The target is an MD-2-related lipid-recognition domain-containing protein from a mollusc.

Target sequence: MIRVCIFLALLSISFADNVKFKDCGSVVGKINSVDVNPCPTEPCQLKKNTNVTISMDFLPNSNSATFKTVVHGIIGGVPVPFPTANGDVNPPVPIQQNQKITYTNAIFVEPAYPKISLVVKWEIQDSTGKDFACFVVPAMIVG

Starting minibinder: SEKKEEKFLKDYFKVFEKPDSEEMIEKGMDFMIDVLVKYFKKEDGKPYTKEDAEELISKVSKEEKKKNIKESYNGNKEIFKEFEEKLKQ

Predicted complex (target, then binder):
Amino acid sequence: MIRVCIFLALLSISFADNVKFKDCGSVVGKINSVDVNPCPTEPCQLKKNTNVTISMDFLPNSNSATFKTVVHGIIGGVPVPFPTANGDVNPPVPIQQNQKITYTNAIFVEPAYPKISLVVKWEIQDSTGKDFACFVVPAMIVG
Amino acid sequence: SEKKEEKFLKDYFKVFEKPDSEEMIEKGMDFMIDVLVKYFKKEDGKPYTKEDAEELISKVSKEEKKKNIKESYNGNKEIFKEFEEKLKQ
């Protein structure tokens, strides 16, 4: 019963028109929202040969001249690196503490990927390697 | 190709049947070598070799593998239930 209450409280932080996510260690920031497009139903169905865009609002708790995007697909218990462009932030770098950031990026769903379910782990790191944002979302690769 | 996809899904789901079993985790890792080599590319864009896949898998502790498998199942329960029912047909 306590675990159910904790889980429901985490879900209540994720607002409408956005995907449900779990924070995985945003130690120098706070995620306000994550938007995945297209994602008409959850878990998100990632269609092969298409681009999937991500938009995220977060509040930095550190200053950083740079940021780094790191993405893994957790498949069969193994975190598999997904090569990803760094994306864009607005306002642009340097990132300033307590100034809300809108992050945008996209991934291309390769046609060679297998039709499986996975957990996507998305990290945005400051210049020291600490996470401004870390989230996990369940997803499925479809054809 | 439908038979290949059904076998792949059946083998993929076997990893989740006994998440606390070291034997099943090891079998799942052998399967993951084949998945990485066949379907994925490294960060530099080059294909995984068997040795590359083994190295990637070896970086993940047994405890982390168990945790990841459990979290993947919990995050995707409805999808896994649908796949399990399809495979029994």
């Amino acid at each position: 019963m306590i675990r159910v209450c904790i889980f429901l409280a985490l879900l209540s932080i994720s607002f409408a028109d956005n995907v449900k996510f779990k924070d995985c260690g945003s130690v120098v920031g706070k995620i306000n929202s994550v938007d995945v497009n297209p994602c008409p139903t959850e878990p998100c169905q990632l269609k092969k040969n298409t681009n999937v865009t991500i938009s995220m609002d977060f509040l930095p708790n550190s200053n950083s001249a740079t940021f780094k995007t790191v993405v893994h697909g957790i498949i069969g218990g193994v975190p598999v690196p997904f090569p990803t462009a760094n994306g864009d932030v607005n306002p642009p770098v340097p990132i300033q503490q307590n100034q809300k950031i809108t992050y945008t990026n996209a991934i291309f769903v390769e046609p060679a990927y297998p039709k499986i379910s996975l957990v996507v782990k998305w990290e945005i790191q400051d210049s020291t390697g600490k996470d401004f944002a870390c989230f996990v979302v369940p997803a499925m690769i479809v054809g | 190709s439908e038979k290949k996809e059904e076998k792949f899904l059946k083998d993929y789901f076997k990893v989740f049947e006994k998440p606390d079993s070291e034997e099943m985790i090891e079998k799942g890792m052998d399967f993951m070598i084949d998945v990485l080599v066949k379907y994925f590319k490294k960060e530099d864009g080059k294909p995984y070799t068997k040795e590359d896949a083994e190295e990637l898998i070896s970086k993940v502790s047994k405890e982390e593998k168990k945790k990841n498998i459990k979290e993947s199942y919990n995050g995707n329960k409805e999808i896994f239930k649908e796949f399990e029912e399809k495979l029994k047909q």

Every structure and outcome here is predicted by a model, and none is measured in an experiment.

Q: What do the swaps E5K and Y39M do to the starting design?

A: Predicted binding is greatly reduced. Glu5, in the binder's first helix, forms a salt bridge with target Lys115, and lysine loses that contact, plausibly through charge repulsion. In helix 2, Met39 still meets target Pro114, though it may share the blame.

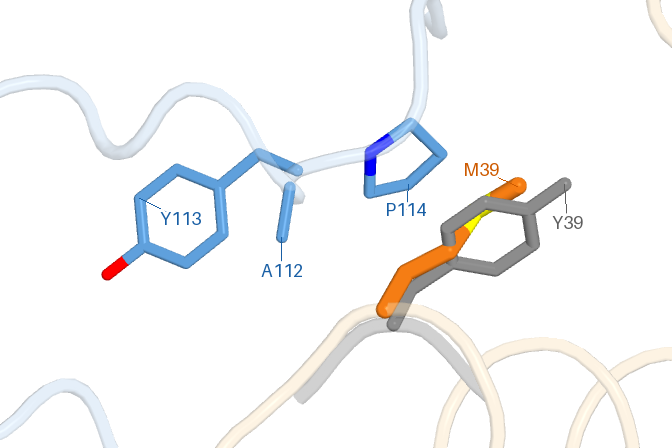
Y39M beside target Tyr113 and Pro114, with the old side chain gray, the new one orange and target residues blue. The close-ups each come from a single predicted structure, whose polar contacts are dashed; the discussion ignores those that don't recur across predictions.

Q: How do E64L and F83I, both in helix 4, fare?

A: They sharply reduce predicted binding. The original residues only graze target Pro79 and Met140, respectively, yet the variant cannot be placed reliably. Such light contacts do not explain the drop.

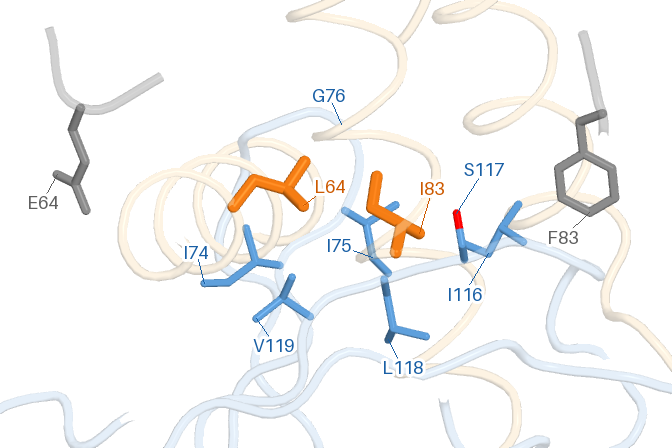
F83I and E64L, overlaid on the earlier pose, with target Ile74 to Gly76 and Ile116 to Val119.

Q: What follows from Y12W with N68T?

A: Predicted binding is much reduced. Binder Tyr12 rests on target Ile116 and hydrogen-bonds to the backbone of Ser117, while binder Asn68 lies against target Ile74 and bonds to the backbone of Gly77. Bulkier tryptophan and shorter threonine may miss those bonds, but the new pose is too uncertain to tell.

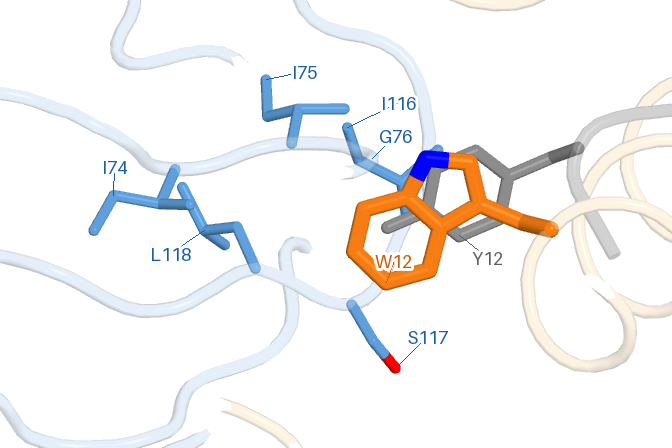
Y12W with target Ile75, Gly76, Ile116 and Ser117.

Q: And if the swaps are Y39L and I69N?

A: The reduction in predicted binding is large. Binder Tyr39 and Ile69 cover target Pro114 and Gly77, respectively. Losing a ring against proline or adding polarity beside glycine could be costly, though no dependable pose emerges to confirm either.

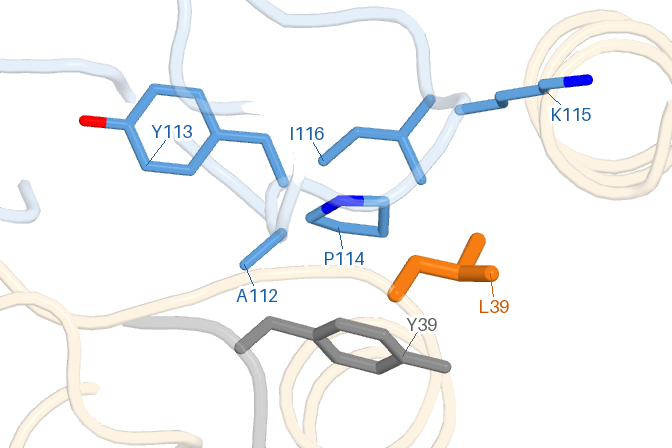
Y39L, overlaid on the earlier pose, near target Tyr113 and Pro114.

Q: What happens with M32R and N76D?

A: Predicted binding is strongly reduced. Met32 in helix 2 sits on target Ile75, Gly76 and Val78, and Asn76 in helix 4 bonds to the backbone of target Leu118. The variant's placement is uncertain, but arginine probably suits that greasy patch poorly, and aspartate lacks asparagine's hydrogen-bond donor.

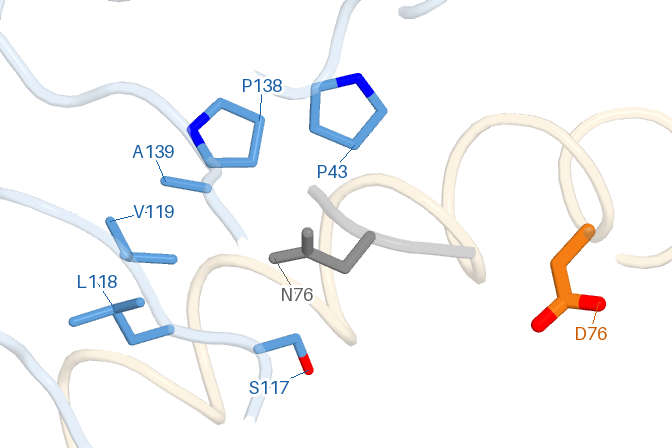
N76D, overlaid on the earlier pose, near target Ser117, Leu118 and Pro138.

Q: How does the design respond to K65F and S72T?

A: Predicted binding is improved, and this variant becomes the current lead. In helix 4, Lys65 only brushes target Gly77, whereas Phe65 covers Gly76, Gly77 and Val78. Binder Ser72 skims target Ile74 and Val119, whereas Thr72 settles on Leu118. Binder Met29 leaves target Val78, but the added nonpolar contact seems to outweigh that. Neither swap can be credited alone.

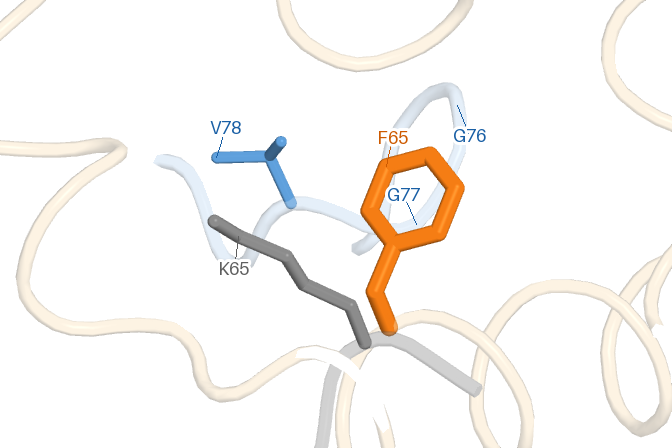
K65F with target Gly76, Gly77 and Val78.

Q: Starting from that lead, what do E5I and F65H do?

A: They reduce predicted binding severely. Binder Ile5 cannot form the salt bridge to target Lys115. Binder His65 keeps target Gly77 and bonds to the backbone of Gly76, but covers less of that loop. Binder Asn76 also loses its hydrogen bond.

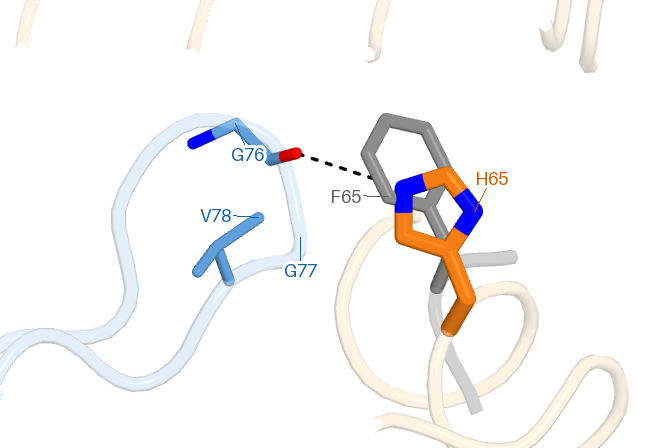
F65H with target Gly76, Gly77 and Val78.

Q: What about L36F with E43R?

A: Predicted binding is reduced. In helix 2, Phe36 adds target Ile75 and Val78 to leucine's contact with Val80, while binder loop position 43 shifts from target Pro81 to Pro83. However, binder Tyr39 leaves target Pro114, and binder Phe40 leaves target Phe82 and Tyr113. Added bulk may be displacing its neighbors.

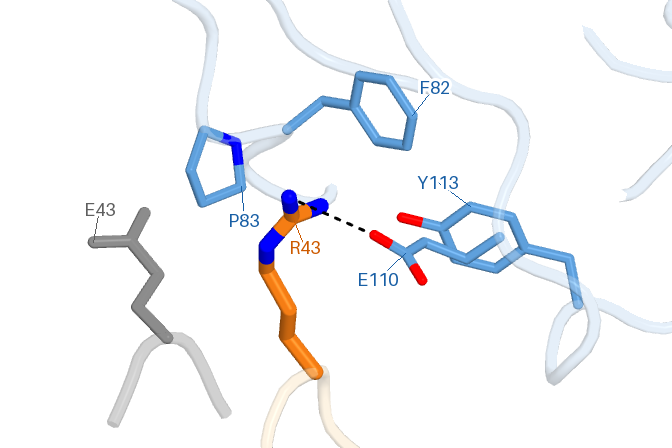
E43R, with the old binder overlaid on the new pose, near target Phe82, Pro83, Glu110 and Tyr113.

Q: Where do V15N and I79V take the design?

A: To reduced predicted binding. In helix 1, Asn15 gives up valine's contact with target Gly76, while Val79 in helix 4 still reaches target Met140. Binder Tyr12 and Asn76 lose their bonds to target Ser117 and Leu118, suggesting a disturbance beyond the swapped sites.

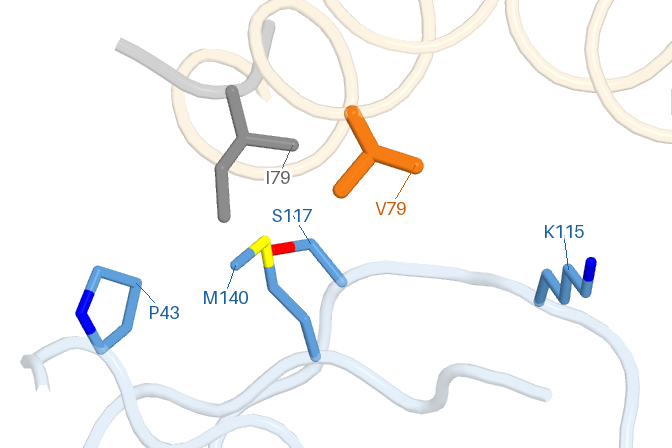
I79V near target Pro43, Ser117 and Met140.

Q: How does a round with L56N and I69Y turn out?

A: Predicted binding is heavily reduced. Leu56 in helix 3 nestles against target Val78 and Pro81, a nonpolar surface that asparagine hardly engages. Binder Ile69 contacts target Gly76 and Gly77, but tyrosine merely grazes Gly77. The salt bridge from binder Glu5 goes too.

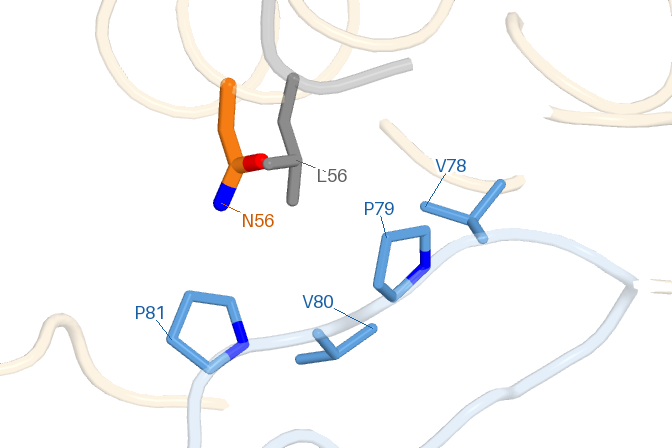
L56N beside target Val78 to Pro81.

Q: What is the effect of T72Y and G75K?

A: A large reduction in predicted binding. Binder Tyr72 lands on target Ile75 and Gly76 instead of Leu118, while binder Tyr12 and Met32 lose target Gly76, perhaps crowded out by the ring. Binder Lys75 lacks even glycine's faint contact with target Pro43 and Pro138.

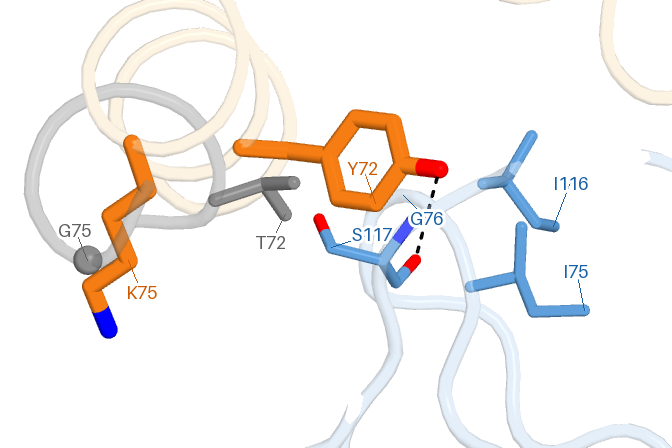
T72Y and G75K, with the old binder overlaid on the new pose, near target Ile75, Gly76, Ile116 and Ser117.

Q: What comes of F40M and I79R?

A: Predicted binding is reduced. Binder Phe40 reaches from a loop to target Ile75, Phe82, Tyr113 and Pro114. Methionine misses the proline and may fill this ring-rich site less well. Binder Arg79 keeps target Met140 and adds Pro43, but binder Asn76 loses its hydrogen bond.

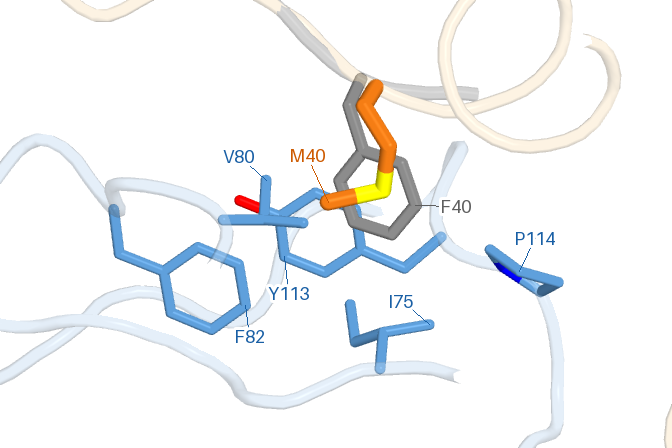
F40M among target Ile75, Phe82, Tyr113 and Pro114.

Q: How do E43W and T72Q compare with the current lead?

A: They leave predicted binding greatly reduced. Binder Trp43 trades target Pro81 for Phe82 and Pro83, and binder Gln72 leaves target Leu118 to bond with the backbone of Ile74. Meanwhile binder Tyr12 loses its hydrogen bonds, and Glu5 switches from target Lys115 to Lys48. The new contacts apparently do not repay these losses.

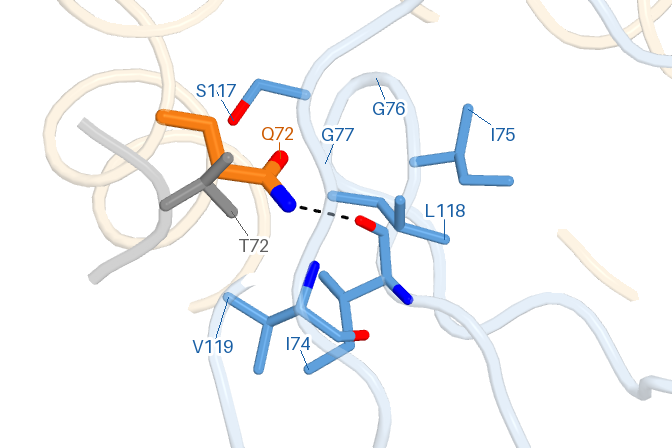
T72Q near target Ile74, Leu118 and Val119.

Q: Suppose the swaps are K42Q and G75Q?

A: Then predicted binding is reduced. Binder loop position 42 skims target Pro83 either way. Binder Gln75 makes firmer contact with target Pro138 than glycine does, and binder Glu71 gains a salt bridge to target Lys22. These gains leave the result unexplained.

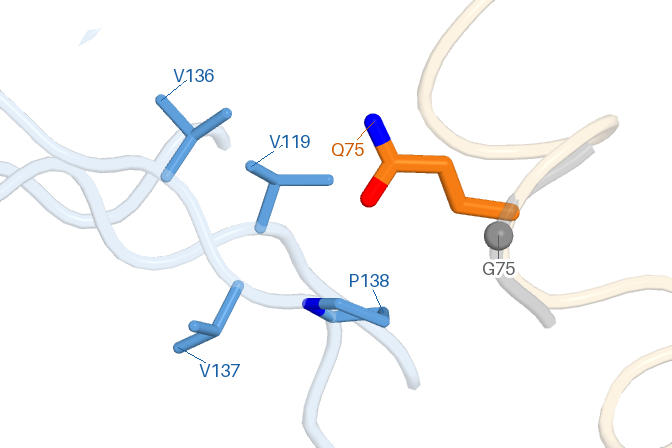
G75Q near target Val119, Val136 and Pro138.

Q: What do Y12M and K86R bring?

A: Reduced predicted binding. In the current lead, Tyr12 lies against target Ile75, Gly76 and Ile116 and bonds to the backbones of Gly76 and Ser117. Methionine, lacking both ring and hydroxyl, only brushes Gly76. Binder position 86 has no stable target contact in either form, making Y12M the likelier cause.

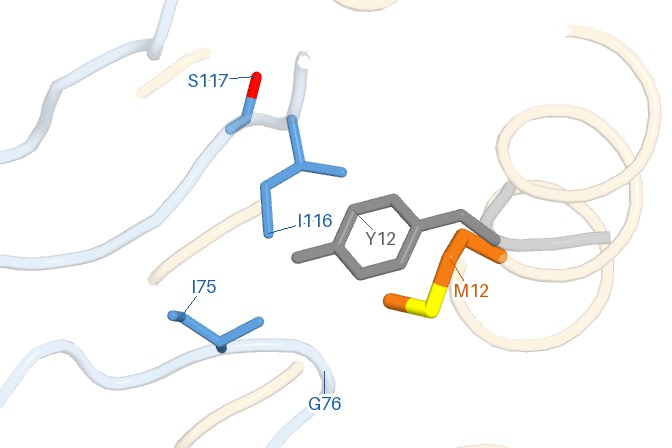
Y12M with target Ile75, Gly76, Ile116 and Ser117.

Q: How do E6L and V15I, both in helix 1, play out?

A: Predicted binding is improved, and both swaps join the current lead. The contacts do not show why: neither residue at binder position 6 engages the target steadily, and Ile15 touches target Gly76 less than valine does. An effect on the binder's own fold is possible.

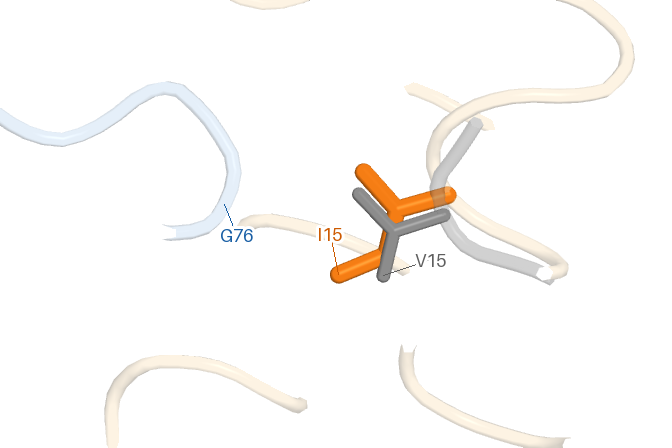
V15I near target Gly76.

Q: On this lead, what results from Y39W and T72L?

A: Predicted binding is sharply reduced. Binder Trp39 still meets target Pro114, and binder Leu72 keeps target Leu118 and Val119 while adding Ser117. The contacts offer no clear cause, though the larger side chains may strain the fit.

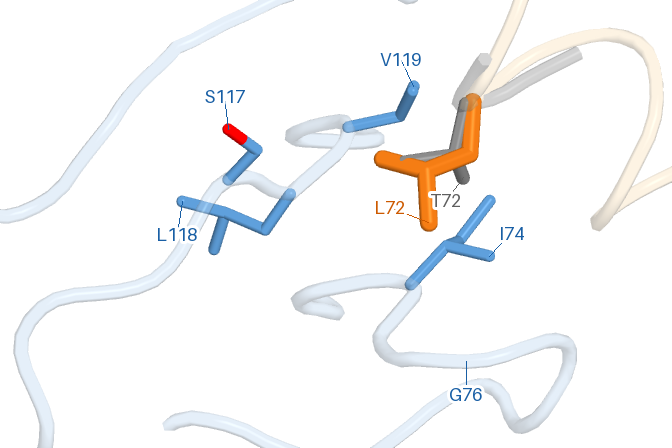
T72L near target Ser117, Leu118 and Val119.

Q: What happens with E64D and F65V?

A: Predicted binding is essentially unchanged, so the current lead stays. Binder Asp64 loses a faint contact with target Pro79, and binder Val65 keeps target Gly77 but not Gly76. Binder Leu56 and Ile69 also shed contacts. A smaller nonpolar residue may therefore suffice at position 65.

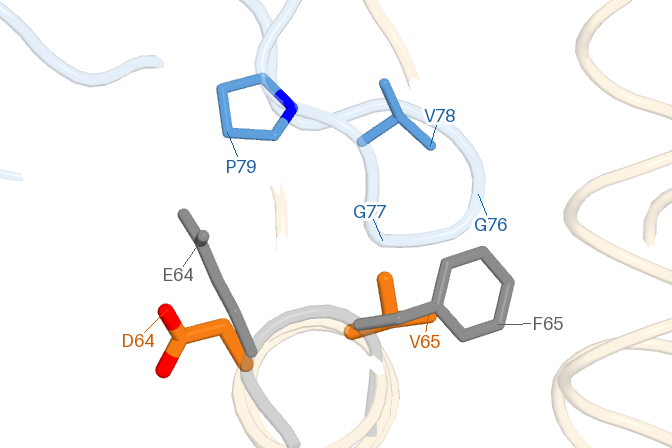
F65V and E64D with target Gly76 to Pro79.

The best design carries E6L, V15I, K65F and S72T. Its predicted binding is greatly improved over the start, and its interface is modelled with confidence.

Final sequence: SEKKELKFLKDYFKIFEKPDSEEMIEKGMDFMIDVLVKYFKKEDGKPYTKEDAEELISKVSKEEFKKNIKETYNGNKEIFKEFEEKLKQ

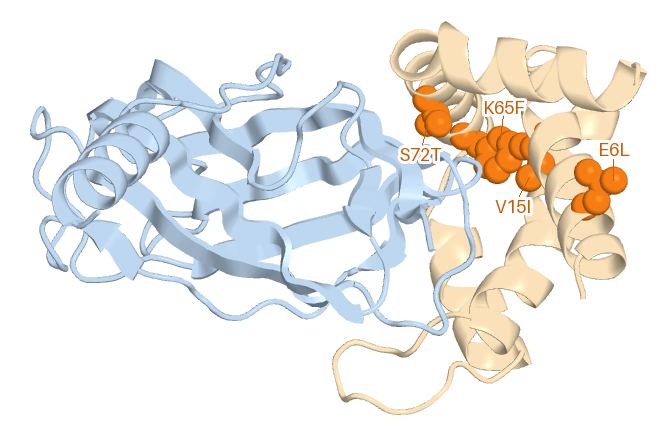
The whole final complex, with the target pale blue, the binder pale orange and side chains that differ from the start as orange spheres.

The predictions favor nonpolar cover over the target's stretch from Ile74 to Phe82, supplied by binder Met32, Leu36, Phe40, Leu56, Ile57, Val60 and Ile69, with phenylalanine or perhaps valine at 65. Around target Pro114 and Ile116, they favor the binder's aromatic Phe8, Tyr12, Tyr39 and Phe40. Binder Ile79 and Phe80 extend the cover to target Met140 and Ser117, and compact threonine appears best at 72, against target Leu118 and Val119.

The favored polar contacts are specific: binder Glu5 pairs with target Lys115, while binder Tyr12, Asn68 and Asn76 bond to the target's backbone. Because the swaps come in pairs, single-position preferences remain inferences. With that caution, the predictions argue against removing the acid at 5, putting polar or charged residues on the nonpolar patches, enlarging 36, 72 or 75, and gaining new contacts at the expense of the existing backbone hydrogen bonds.